The surface that this nanobody covered on LYR motif-containing protein 9 was mostly helical, with a short acidic loop at one edge. It mixed aliphatic and aromatic side chains with scattered charges.

The target sequence was: MAPLPGAELVQTPLQLYRYLLRCCRQLPTKGIQEHYKHAVRQSFQVHSDEDNSERIQQIIKRAIEDADWIMNKYRKQN

The starting nanobody was: QVQLQESGGGLVQAGGSLRLSCAASGRTSSIDYMGWFRQAPGKEREFVATVSWSRGSTVYADFVKGRFTLSRDNAKNMVYLQMNSLKPEDTAVYYCGASRGSPVFPEYELYDYWGQGTQVTVSS

Structure prediction before any mutation:
């Protein structure tokens, strides 16, 4: 499941970056939002040298799944 | 099945250095990322550093600020965390973690394999 609408339109690293930042803004506190915004920025440094299109798509798919997991974790009580 | 074993923890004075090692065994070909997390008493396990097994790219938590260096040795299935300029707030159990995929987020629940941990204690 996608955490926000528009996940199917994410095809590039830049689109993924923007999408994940939108997901972070939905988290319940500013402290949690900033924690995960920072994580997103650092993750793009790790993957910045990736130029294989299949690997990029695997990374995008995993990132959207992980974002969904994180958002569900913080929605548990409501 | 992957097994991780940490070593190199101990007691050190502030300003000192330690080098942690993590040996992976088992089906190590399934590992995409390896790294270190830490847990201080009463806190959740927090990200320290991770490295891509195939590409060697590393990511560090902000609190590291250049003090720690993560390296890997694929031939030996090892990662190493060189910790310099240690501070009392670095005191924690350090856990080696590995993931079968490429986690975008440094969330410990997204890593698949864990060691038992090694204690690092930094005295003032």
């Amino acid at each position: 499941m996608a955490p926000l609408p528009g996940a199917e339109l994410v095809q590039t690293p830049l689109q993924l970056y923007r999408y994940l930042l939108r997901c972070c803004r939905q988290l319940p506190t500013k402290g949690i939002q900033e924690h995960y915004k920072h994580a997103v920025r650092q993750s793009f440094q790790v993957h910045s040298d990736e130029d294989n299109s299949e690997r990029i798509q695997q990374i995008i798919k995993r990132a959207i799944e992980d974002a969904d997991w994180i958002m569900n974790k913080y929605r548990k009580q409501n | 099945q992957v097994q991780l074993q940490e070593s190199g923890g101990g007691l050190v004075q502030a300003g000192g250095s330690l080098r942690l090692s993590c040996a992976a065994s088992g089906r190590t070909s399934s590992i995409d990322y390896m790294g270190w997390f830490r847990q201080a008493p009463g806190k959740e396990r927090e990200f320290v550093a991770t490295v891509s097994w195939s590409r060697g790219s590393t990511v560090y938590a902000d609190f590291v600020k250049g003090r720690f260096t993560l390296s890997r040795d694929n031939a030996k299935n090892m990662v190493y965390l060189q910790m310099n300029s240690l501070k009392p707030e670095d005191t924690a159990v350090y856990y080696c973690g590995a993931s079968r995929g490429s986690p975008v987020f440094p969330e410990y629940e997204l890593y698949d394999y864990w060691g038992q941990g090694t204690q690092v204690t930094v005295s003032s």

Residues are numbered sequentially along each chain, not by an antibody scheme, and both chains had an R55. Every structure and outcome here was a computed prediction, with nothing measured in a laboratory. Each step was compared with the parent sequence, meaning the best design up to that point.

The first step was V59→I in the binder's CDR2, where valine lay against the target's Q42 and V46. Given this substitution, the binder was predicted to bind about the same, and the parent sequence stayed. Isoleucine met the same residues, so its extra carbon apparently found little to do. Small gains and losses elsewhere may have cancelled out.

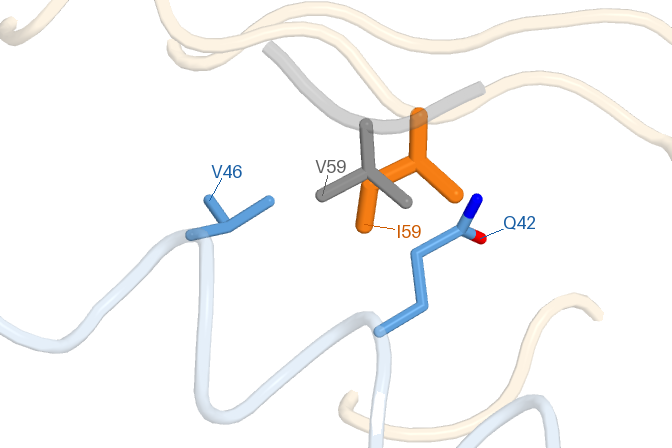
V59→I is shown with target Q42 and V46, with the old side chain gray, the new one orange and the target's residues blue. Each close-up shows one of several predicted models, with close polar atoms joined by dashes; some don't hold up in repeat predictions, and the text doesn't count them.

The next substitution was S52→L, at a CDR2 serine that had no consistent contact with the target. It was expected to improve binding greatly, and the variant became the parent sequence. Leucine reached the target's V46 and H47, probably covering nonpolar surface that serine was too small to reach. That seemed to outweigh the loss of hydrogen bonds from the binder's S57 and Y60.

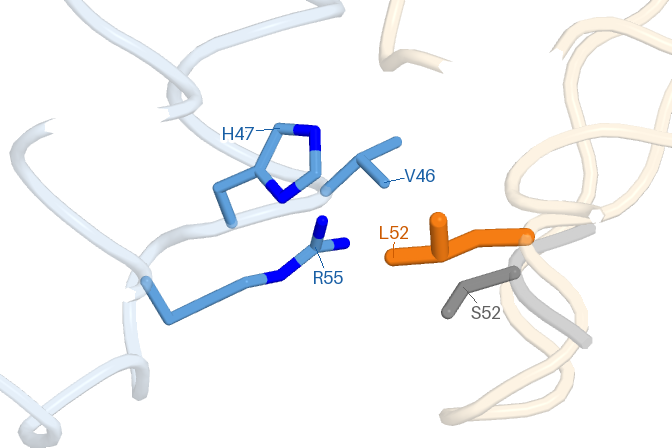
S52→L is shown with target V46, H47 and R55.

L52→I then exchanged that leucine, resting on target V46 and H47, for its isomer. The variant's predicted engagement with the target fell sharply, and leucine was kept. Isoleucine still touched V46 but no longer H47. It branches closer to the backbone than leucine, which suggested that shape and reach mattered here as well as hydrophobicity.

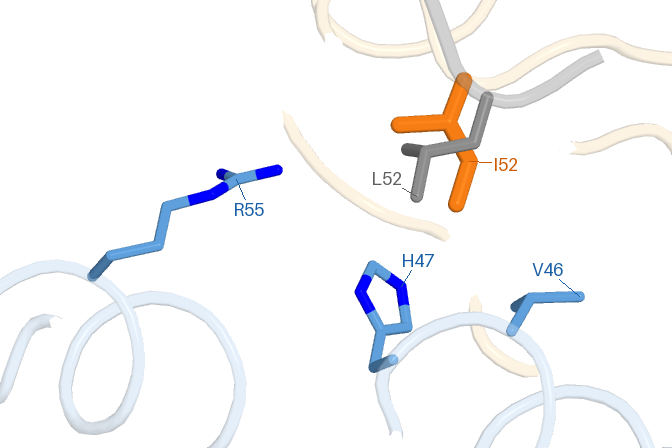
L52→I is shown with target V46, H47 and R55.

In CDR1, D32→E lengthened an aspartate that formed a salt bridge with the target's R55. With glutamate, the binder was expected to bind far less tightly, so aspartate stayed. The salt bridge survived, and the contacts did not explain the drop.

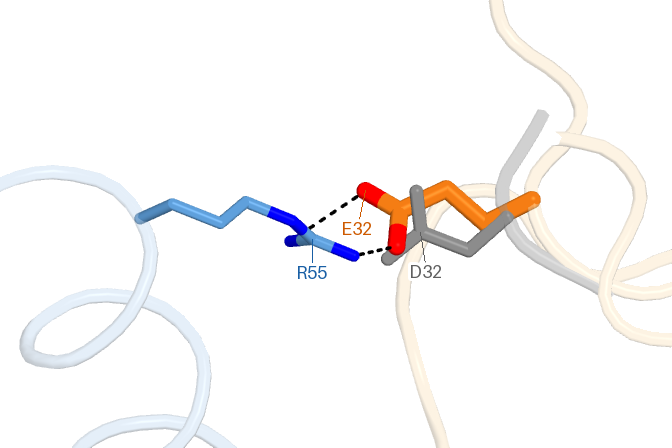
D32→E is shown with target R55.

R55→G removed the binder's own arginine in CDR2, which lay against target D49 and formed salt bridges with D49 and E50. Here the prediction was looser binding, and the substitution was dropped. Glycine made no lasting contact. The likely cost was the positive charge facing the acidic loop, although glycine may also have made CDR2 more flexible.

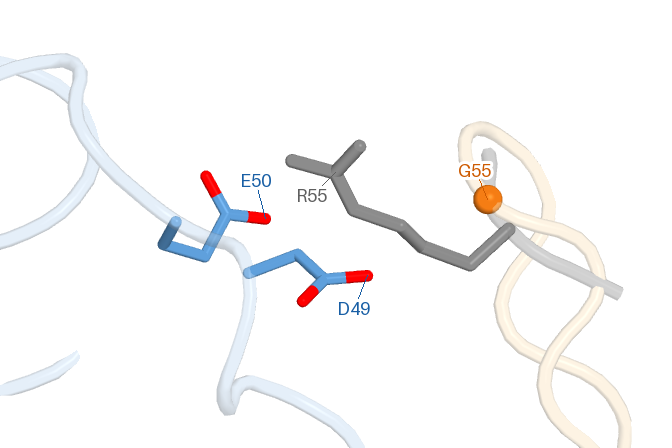
Binder R55→G is shown with target D49 and E50.

D32→W put a large aromatic ring in place of the aspartate paired with target R55. Given tryptophan, the binder was predicted to bind worse, and the parent sequence stood. The ring lay against target R55, Q58 and I59, and binder S54 gained a hydrogen bond to that arginine, but the salt bridge was gone. Since glutamate had kept the charge and fared worse still, the site seemed to favor aspartate's short length along with its charge.

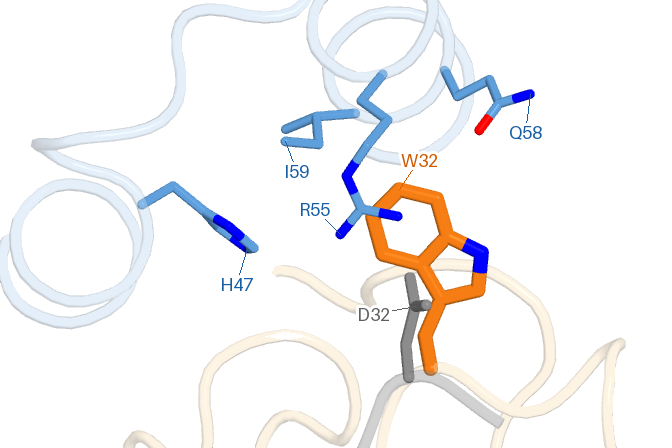
D32→W is shown with target H47, R55, Q58 and I59.

In CDR3, E107→D shortened a glutamate that hydrogen-bonded to target Y36, leaned on Y36 and W69, and formed a salt bridge with K73. This was expected to improve binding, and it was carried forward. Aspartate kept all those interactions, while binder V104 gained contact with target D66. A shorter side chain has less freedom to lose on binding, and it may also have let the loop settle closer.

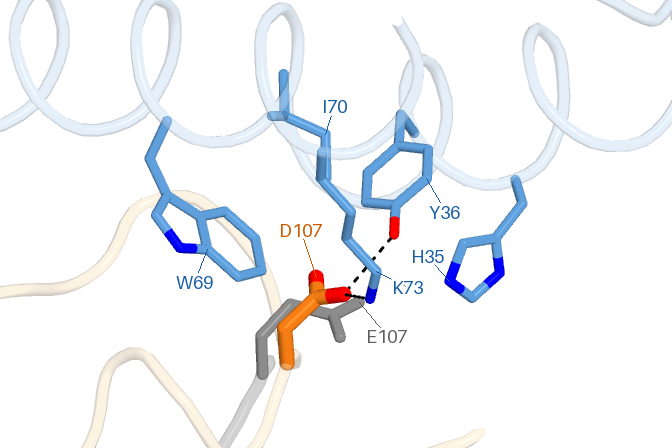
E107→D is shown with target H35, Y36, W69, I70 and K73.

D107→V replaced that aspartate, the partner of target Y36, W69 and K73, with a nonpolar residue of similar size. Predicted engagement weakened, so aspartate was retained. Valine still touched Y36 and W69 but could form neither the hydrogen bond nor the salt bridge. The position thus appeared to need a carboxylate, preferably on a short side chain.

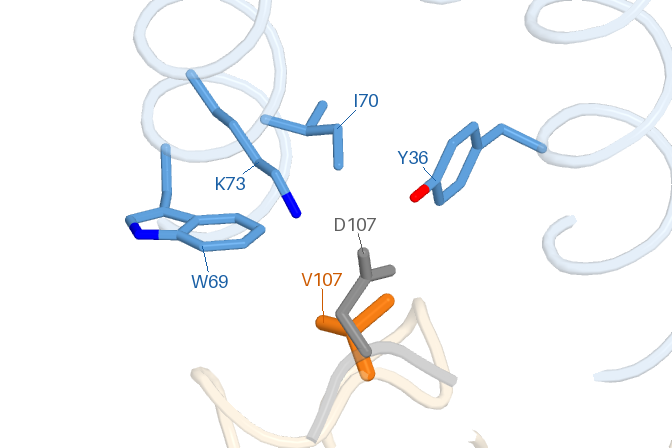
D107→V is shown with target Y36, W69, I70 and K73.

L110→E changed a CDR3 leucine that sat against target D66 and W69 and hydrogen-bonded to R62 through its backbone. With glutamate, the binder was expected to bind much less tightly, and leucine stayed. The variant could not be placed reliably on the target, so its contacts were unknown. Plausibly, a negative charge was repelled by D66 and made a poor cover for the ring of W69.

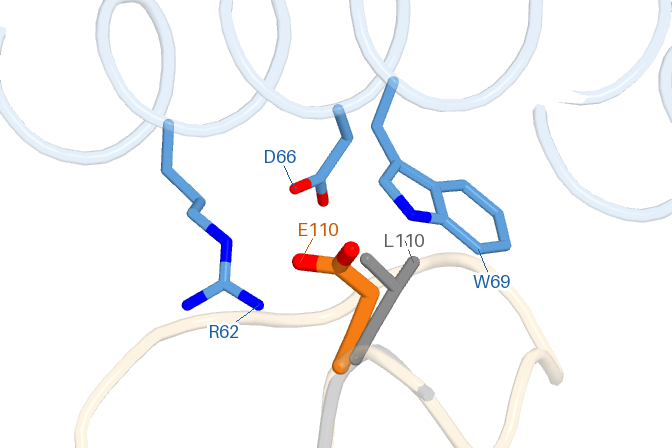
L110→E, laid onto the parent sequence's pose, is shown with target R62, D66 and W69.

Y33→G removed a CDR1 tyrosine that hydrogen-bonded to target H47. For this variant the prediction was far looser binding, and it was set aside. Glycine had no stable contact, and the binder's L52 lost target V46 while its R55 lost the salt bridge to D49. New contacts from binder W53, V59 and S99 did not appear to compensate. The tyrosine may have supported neighboring CDR2 as well as holding H47.

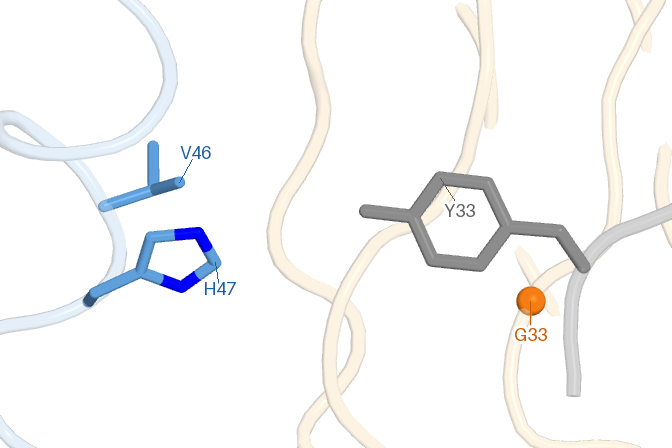
Y33→G is shown with target V46 and H47.

L52→Y returned to the CDR2 leucine lying on target V46 and H47. Given tyrosine, the binder was predicted to bind better, and this variant became the parent sequence. Tyrosine kept those contacts, extended to target E50, and hydrogen-bonded to target E50 and R55. Binder Y33 also regained close contact with H47. The site seemed to reward a side chain that reached H47, as serine and isoleucine had not, and especially one with a polar tip for the charges beyond.

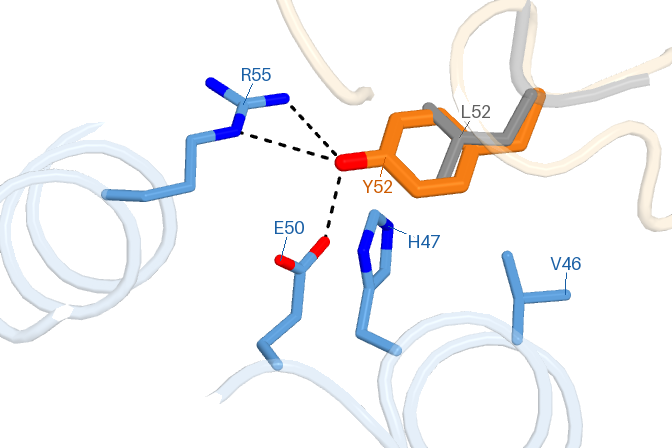
L52→Y is shown with target V46, H47, E50 and R55.

R55→K altered the binder arginine that bridged to target D49 and E50. It was expected to leave binding about as it was, and arginine stayed. Lysine paired with D49 but not E50. Set beside the glycine result, this suggested that a positive charge near the loop mattered more than the group that carried it.

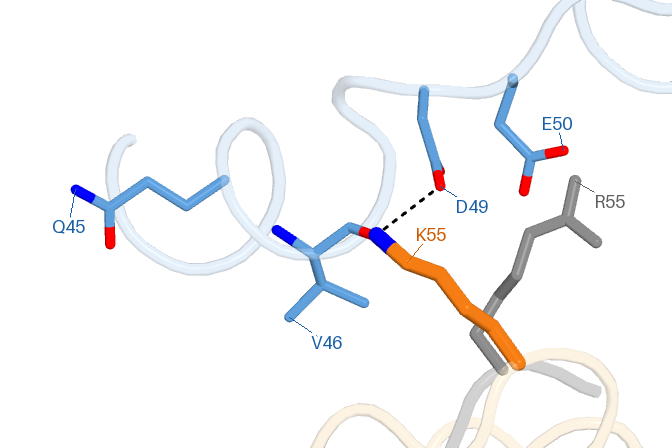
Binder R55→K is shown with target Q45, V46, D49 and E50.

E109→T changed a CDR3 glutamate that rested on target W69 and formed a salt bridge with K73. The variant's predicted engagement fell steeply, and glutamate was kept. Threonine touched W69 and hydrogen-bonded to it, but lost K73, and binder D107 no longer lay against Y36 and W69. Framework E44 picked up a salt bridge to K73, apparently without making up the loss. The long acidic side chain had probably helped hold this part of CDR3 in place.

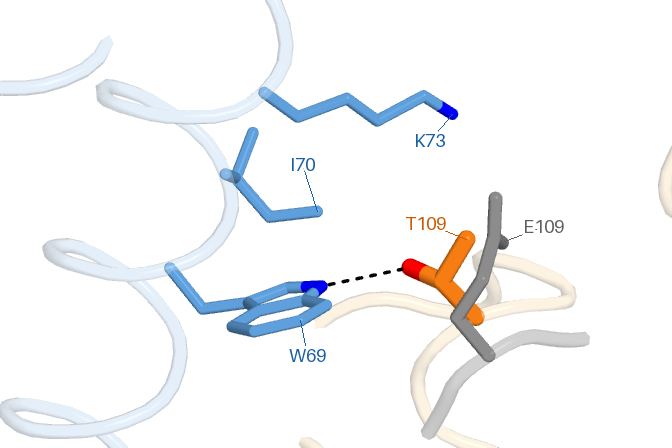
E109→T is shown with target W69, I70 and K73.

Y33→I replaced the CDR1 tyrosine, which now both lay against target H47 and hydrogen-bonded to it. With isoleucine, the binder was expected to bind less tightly, so tyrosine stayed. Isoleucine made no persistent target contact, and binder Y52 lost its hydrogen bonds to target E50 and R55. As with glycine, the disturbance spread to position 52, suggesting that aliphatic bulk could not fully replace the ring and its hydroxyl.

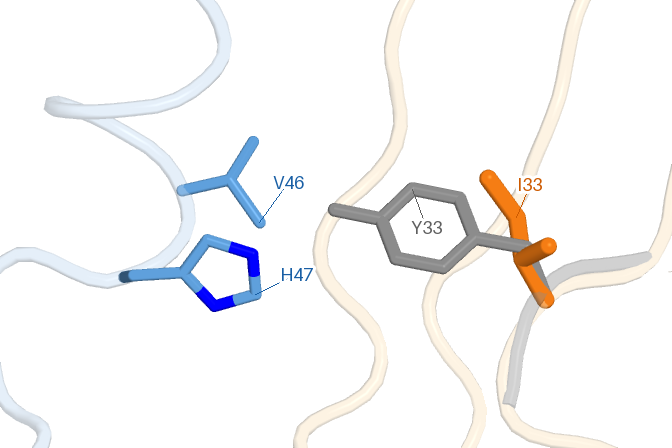
Y33→I is shown with target V46 and H47.

V59→T added polarity at a binder valine that by now only grazed target Q42 and V46. The prediction was for binding much like that of the parent sequence, which was retained. Threonine brushed the same residues just as lightly. With isoleucine also neutral, this position seemed peripheral.

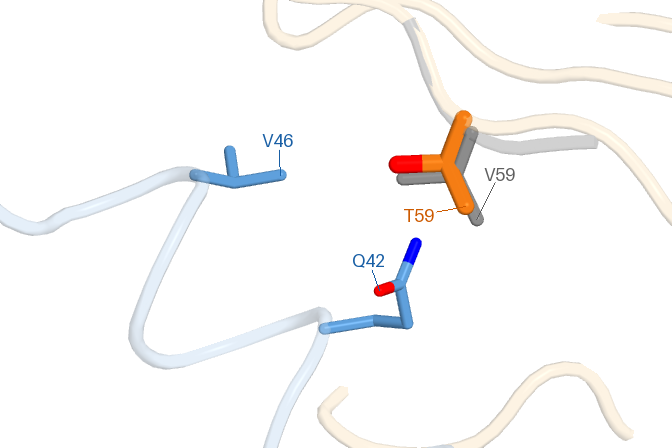
V59→T is shown with target Q42 and V46.

S57→M enlarged a CDR2 serine that touched target V46. Given methionine, the binder was predicted to bind essentially no differently, and serine stayed. Methionine touched V46 and found no new partner, so its added length probably pointed into solvent.

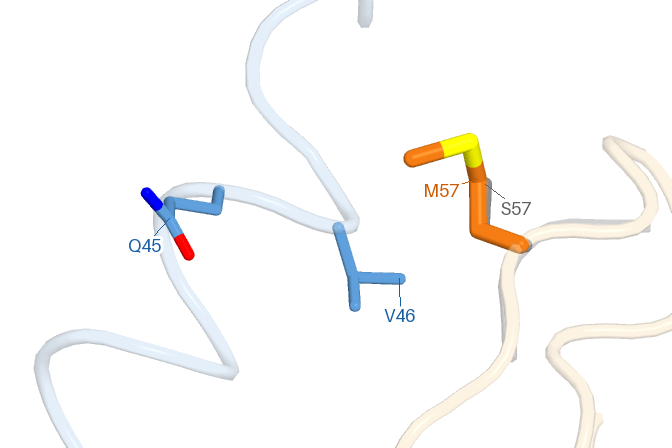
S57→M is shown with target Q45 and V46.

The best design overall carried S52→Y, reached by way of leucine, and E107→D. It was predicted to bind far better than the starting nanobody, with a confidently modelled interface.

Its sequence was: QVQLQESGGGLVQAGGSLRLSCAASGRTSSIDYMGWFRQAPGKEREFVATVYWSRGSTVYADFVKGRFTLSRDNAKNMVYLQMNSLKPEDTAVYYCGASRGSPVFPDYELYDYWGQGTQVTVSS

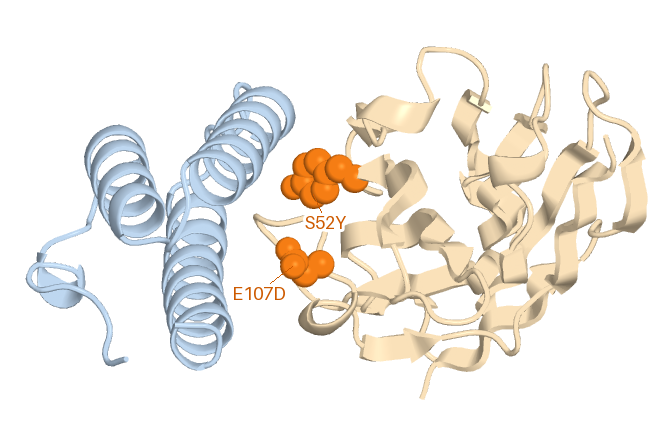
The whole final complex is shown with the target pale blue, the binder pale orange and the side chains that differ from the start as orange spheres.

Around the target's V46, H47 and acidic loop, the predictions favored tyrosine at binder position 52, covering nonpolar surface and hydrogen-bonding to target E50 and R55. They also favored tyrosine at 33 against H47, aspartate at 32 opposite target R55, and arginine or lysine at 55 facing the loop. Binder positions 57 and 59 were indifferent to the substitutions tried.

Around the target's Y36, W69 and K73, the predictions favored a short acid at binder position 107, glutamate at 109, and leucine at 110 against D66 and W69. Binder V104 and F105 supplied nonpolar contact around target V40, and binder S102 hydrogen-bonded to target R55, but these were never varied.

The changes to avoid, by these predictions, were serine or isoleucine at binder position 52, longer or bulkier residues at 32, loss of the tyrosine at 33, loss of the charge at 55, 107 or 109, and an acid at 110.